Scientist: The target is a histidine triad nucleotide-binding protein from Bdellovibrionota: MDCIFCKIVAGQIPSPRLYEDANTIVIRDVSPQSKHHFLVLPKKHVASLADLFANEAEGRGVMGDLFSAANAVAKQEGLLTAGFRSVINTGADGGQTVFHLHLHVLGGQKMKGTFA

The starting nanobody is: QVQLAESGGGLVQAGGSLRLSCAASGRTSDLFGMGWFRQAPGKERDFVAGISIEDDKTYYADSVKGRFTITRDNYKNTLYLQMDSLKPEDTAVYYCKGWYVDRPRRRIGEVWGQGTLVTVSS

How does it sit?

Colleague: Mostly against the target's loop from G11 to R17, using F32 in CDR1, framework F47, much of CDR2, and W99 in CDR3. CDR3 also reaches the target's I4, V30 and S31. Numbering is sequential along each chain. All structures and binding effects here are computed, not measured.

Scientist: Binder Y59 lies against the target's G11, P14 and R17, hydrogen-bonding to R17. Would Y59→A make a stronger or weaker candidate?

Colleague: Far weaker, by prediction, with no reliable placement. Alanine presumably cannot replace the ring's packing or the hydrogen bond.

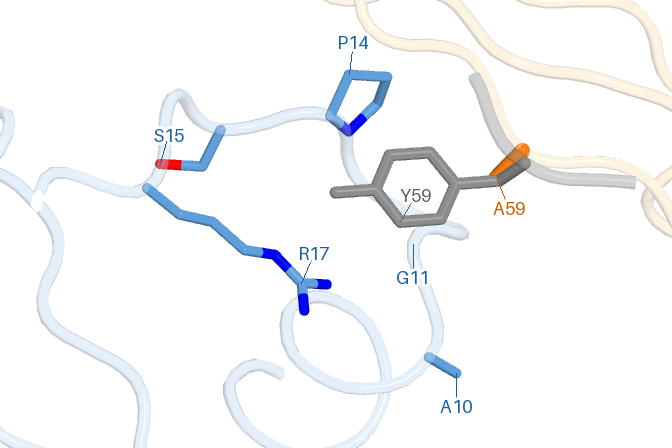
Y59→A near target G11, P14 and R17, with the old side chain gray, the new orange and target residues blue. Here and below, any dashes link polar atoms that lie close in one sampled model; only those that persist from model to model count as bonds in the text.

Scientist: S52 contacts the target's P14 and P16. Is S52→I likely to strengthen binding?

Colleague: No, it probably weakens it greatly. The model finds no convincing fit, perhaps because isoleucine crowds the prolines.

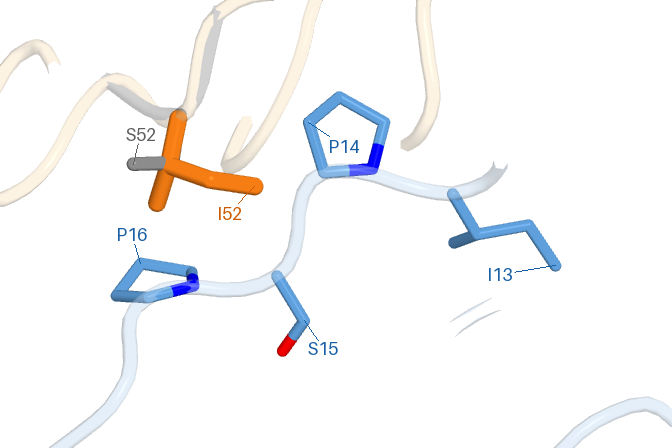
S52→I laid onto the earlier pose, near target P14 and P16.

Scientist: F32 covers the target's I13, S15 and P16, while I51 grazes P14. Would F32→I with I51→L improve the binder?

Colleague: Probably not; it looks far worse and has no dependable pose. Losing the ring may matter, but either edit could be responsible.

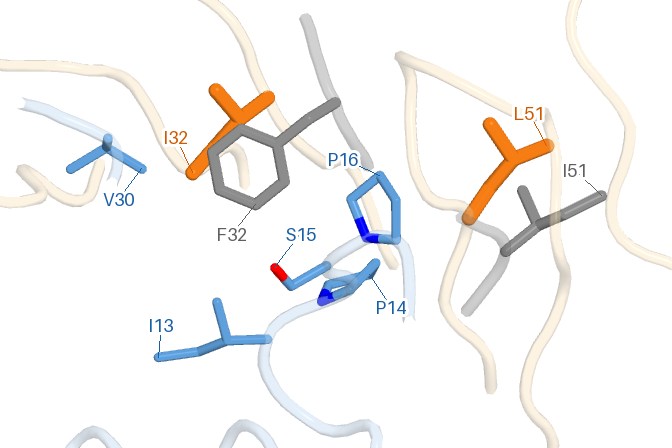
F32→I and I51→L near target I13, P14, S15 and P16.

Scientist: K57 just reaches the target's E20, and W99 rests on its I13 and P14. Stronger or weaker with K57→R and W99→F?

Colleague: Stronger, the prediction suggests, and this becomes the baseline. R57 forms a salt bridge with target E20 and lies against R17, despite their like charges. F99 keeps tryptophan's partners. The bridge may help, though neither edit is isolated.

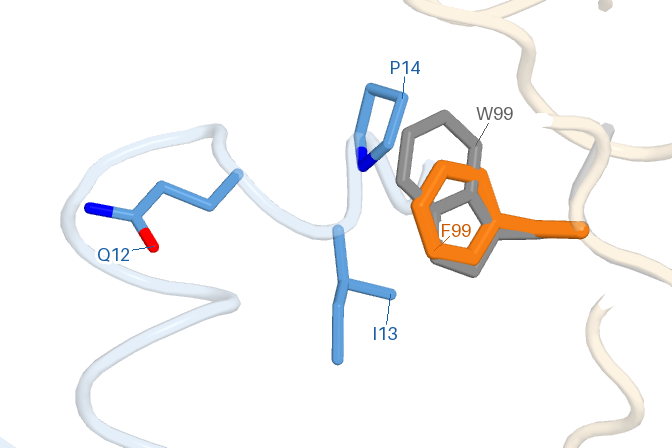
W99→F near target Q12, I13 and P14.

Scientist: With F99 on the target's I13 and P14, is F99→E likely to strengthen binding?

Colleague: No, it is predicted to be far weaker, with no settled pose. Burying a charge against those nonpolar residues is probably costly.

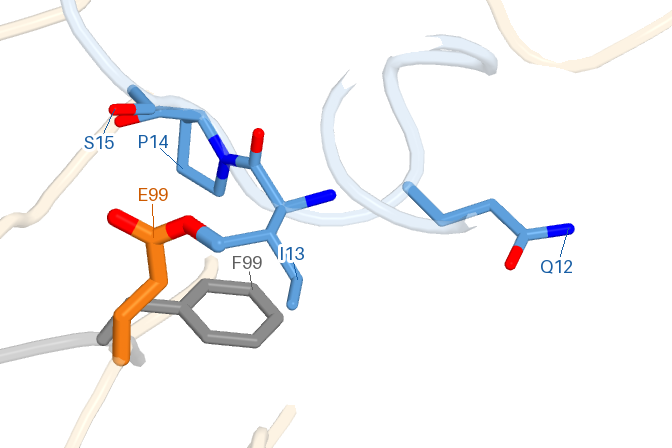
F99→E near target I13 and P14.

Scientist: S52 meets the target's P14, and V101 its V30. Would S52→M with V101→I help?

Colleague: Probably not; the mutant looks much worse, and its placement is uncertain. Crowding at 52 is plausible, though V101→I could contribute.

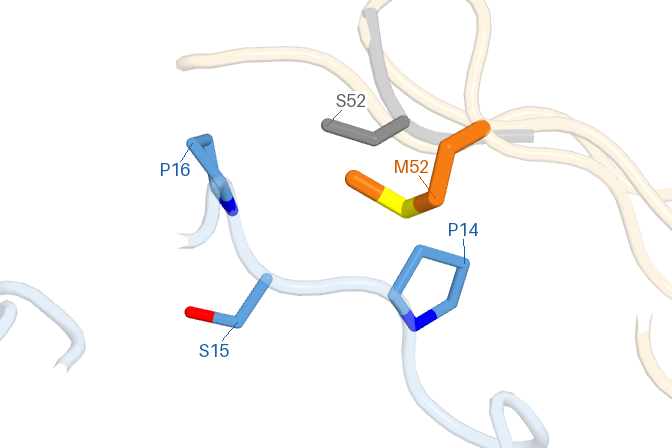
S52→M near target P14, S15 and P16.

Scientist: R57 engages the target's E20 and R17, and F99 its I13 and P14. Stronger or weaker with R57→N and F99→W?

Colleague: Weaker, by prediction. W99 keeps the same partners, but N57 makes no lasting contact. Binder S52 and I108 pick up target S15 and I4, while F47 loses G11. The missing salt bridge may explain the drop, though the ring changes too.

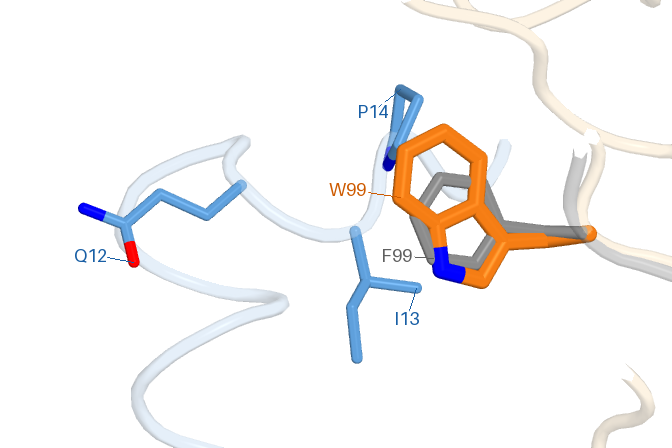
F99→W near target Q12, I13 and P14.

Scientist: Is S52→R, beside the target's P14, likely to strengthen binding together with F99→Y, on its I13 and P14?

Colleague: No, it probably weakens it greatly, and no clear pose emerges. Arginine may be too bulky, or the tyrosine hydroxyl poorly accommodated.

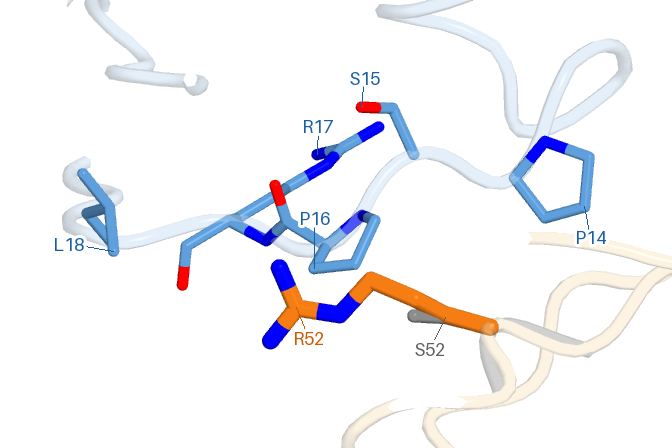
S52→R laid onto the earlier pose, near target P14, P16 and R17.

Scientist: I51 only brushes the target's P14. Would I51→V improve things?

Colleague: Probably not; it looks unchanged, so the baseline keeps I51. Valine is equally peripheral, suggesting that the lost methyl contributes little.

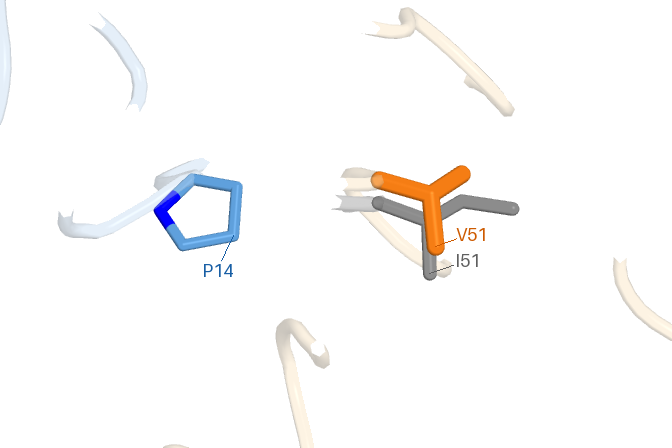
I51→V near target P14.

Scientist: Is F99→L, against the target's I13 and P14, a stronger or weaker candidate?

Colleague: Far weaker, the model suggests. Leucine touches both residues, but binder I108 loses target V30. Hydrophobicity alone seems insufficient; a flat ring may fill this space better.

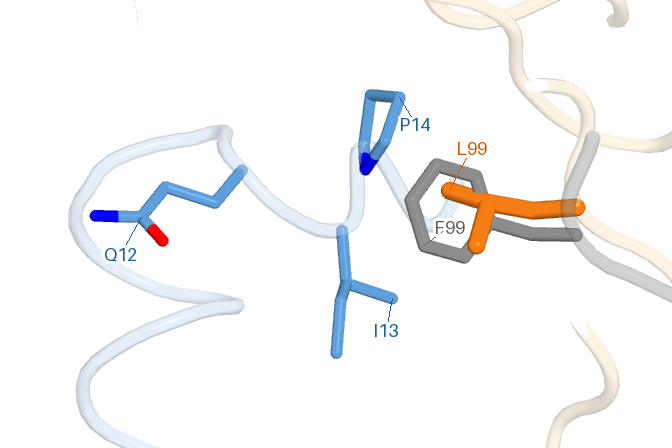
F99→L near target I13 and P14.

Scientist: G33 makes slight contact with the target's P14. Is G33→N likely to strengthen binding?

Colleague: No, a large loss is predicted, without a trustworthy pose. There may be no room for the added side chain.

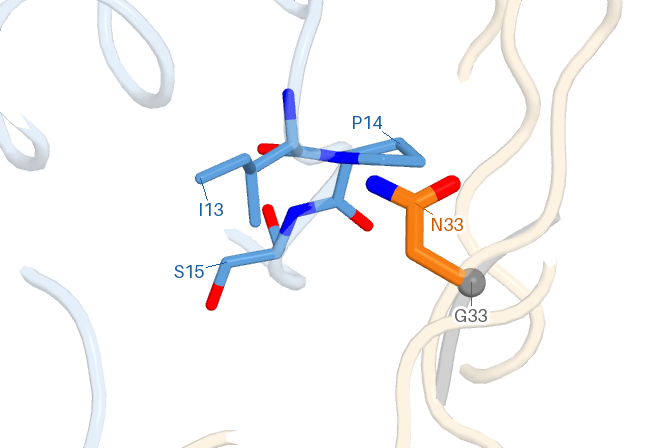
G33→N laid onto the earlier pose, near target I13, P14 and S15.

Scientist: Would S52→D, next to the target's P14, make the binder better?

Colleague: Probably not; it looks far worse, with no convincing arrangement. Every replacement so far is larger than serine, suggesting tight space, and aspartate adds a charge.

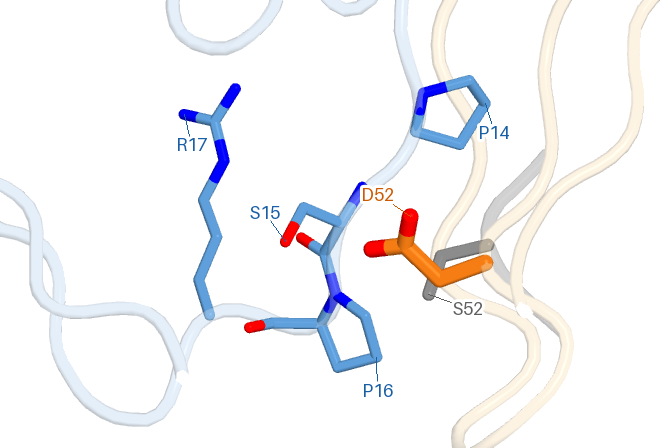
S52→D near target P14, S15 and P16.

Scientist: Stronger or weaker with F32→I alone, replacing the ring on the target's I13, S15 and P16?

Colleague: Far weaker, by prediction. I32 merely grazes target P14. Binder S52 and Y59 lose P14, and V101 loses V30, although R106 gains a backbone hydrogen bond with S31. The ring seems to seat its neighbors too.

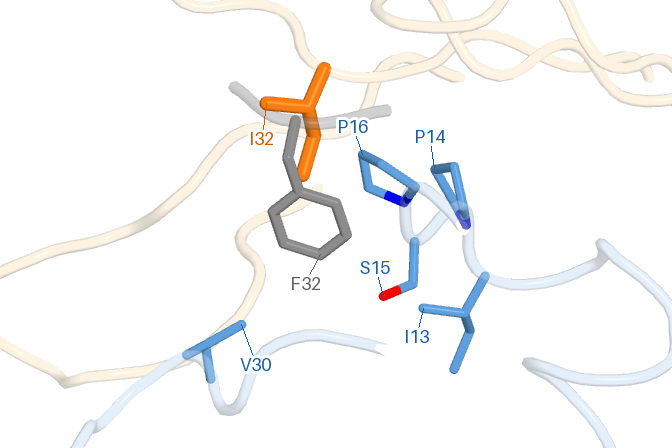
F32→I near target I13, P14, S15 and P16.

Scientist: F32 has those same partners, and I108 touches the target's V30. Is F32→Y with I108→T likely to strengthen binding?

Colleague: No, it probably weakens it greatly. T108 retains target V30, but Y32 shifts to P14, and binder S52, Y59 and V101 lose the same contacts as with I32. That resemblance points toward the added hydroxyl at 32, without clearing T108.

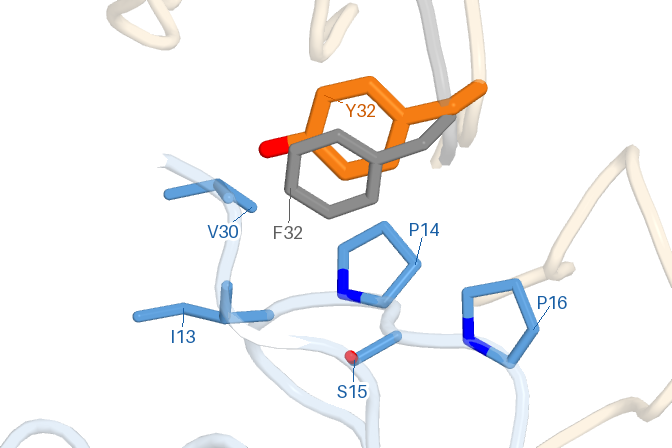
F32→Y near target I13, P14, S15 and P16.

Scientist: Would F32→H, on the target's I13, S15 and P16, help alongside E54→M, on its P16?

Colleague: Probably not; it looks worse. H32 keeps target S15 and P16 and hydrogen-bonds to S15, but loses I13. M54 stays on P16. Binder S52 gains S15, and Y59 bonds to its backbone. These additions may not repay the lost nonpolar packing, though M54 could share the blame.

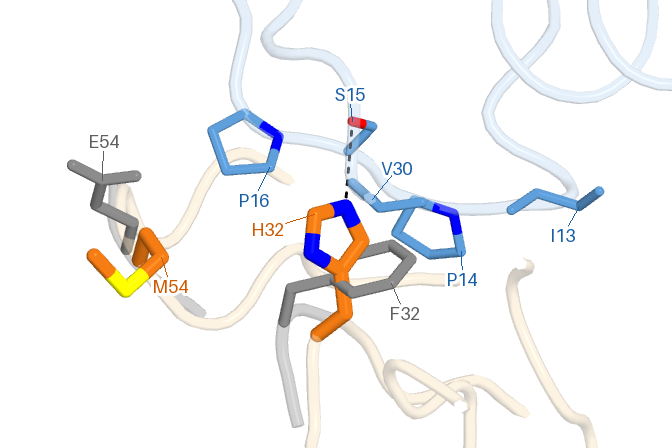
F32→H and E54→M near target I13, S15 and P16.

Scientist: V101 rests on the target's V30. Stronger or weaker with V101→P?

Colleague: Stronger, by prediction, making this the baseline. P101 itself hardly reaches target V30, but binder F32 now does, while S52 gains S15 and I108 gains I4. Proline may hold CDR3 in a shape that lets other residues settle closer.

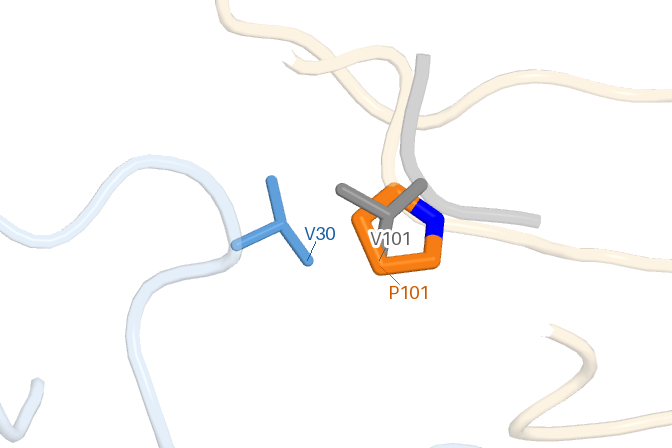
V101→P near target V30.

Scientist: F99 sits on the target's I13 and P14, and R107 skims its V30. Is F99→W with R107→P likely to strengthen binding?

Colleague: No, it probably weakens it greatly. W99 keeps its partners and P107 reaches target I4 and V98. Binder E54 forms a salt bridge with target R28, Y59 bonds to the S15 backbone, and R103 meets S31. However, F32 loses S15 and P16, and F47 loses G11. Either edit might pull the binder off the central loop.

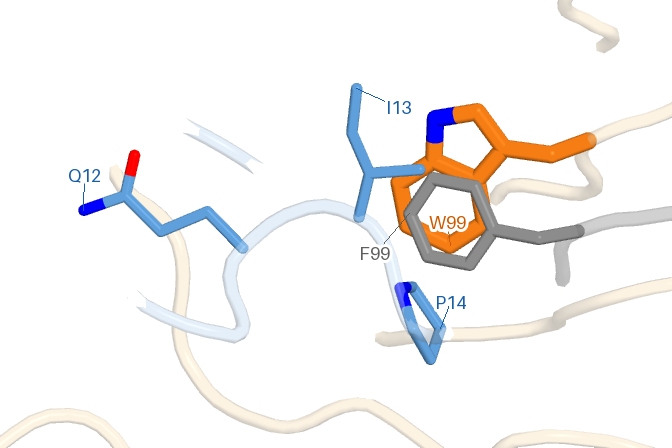
F99→W near target Q12, I13 and P14.

Scientist: Which design comes out best?

Colleague: The one carrying K57→R, W99→F and V101→P, predicted to be far better than the start, with a confidently modelled interface: QVQLAESGGGLVQAGGSLRLSCAASGRTSDLFGMGWFRQAPGKERDFVAGISIEDDRTYYADSVKGRFTITRDNYKNTLYLQMDSLKPEDTAVYYCKGFYPDRPRRRIGEVWGQGTLVTVSS

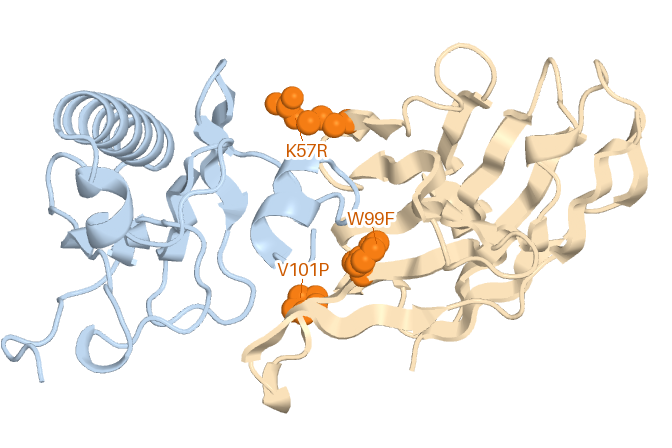
The final complex, target pale blue and binder pale orange, with side chains that differ from the start as orange spheres.

Scientist: So what does this target want?

Colleague: The predictions favor a close fit around its I13 to P16 stretch, with binder F32 and F99 supplying nonpolar rings and S52 and G33 staying small. Binder Y59 provides packing and a hydrogen bond to target R17, while R57 supplies a long, positive side chain for E20. Proline suits binder position 101, with nonpolar I108 covering target I4, I13 and V30.

They argue against enlarging binder positions 33 or 52, removing the rings at 32, 59 or 99, or placing an acid at 99. Extra contacts elsewhere do not appear to compensate for loosening the grip on the target's central loop.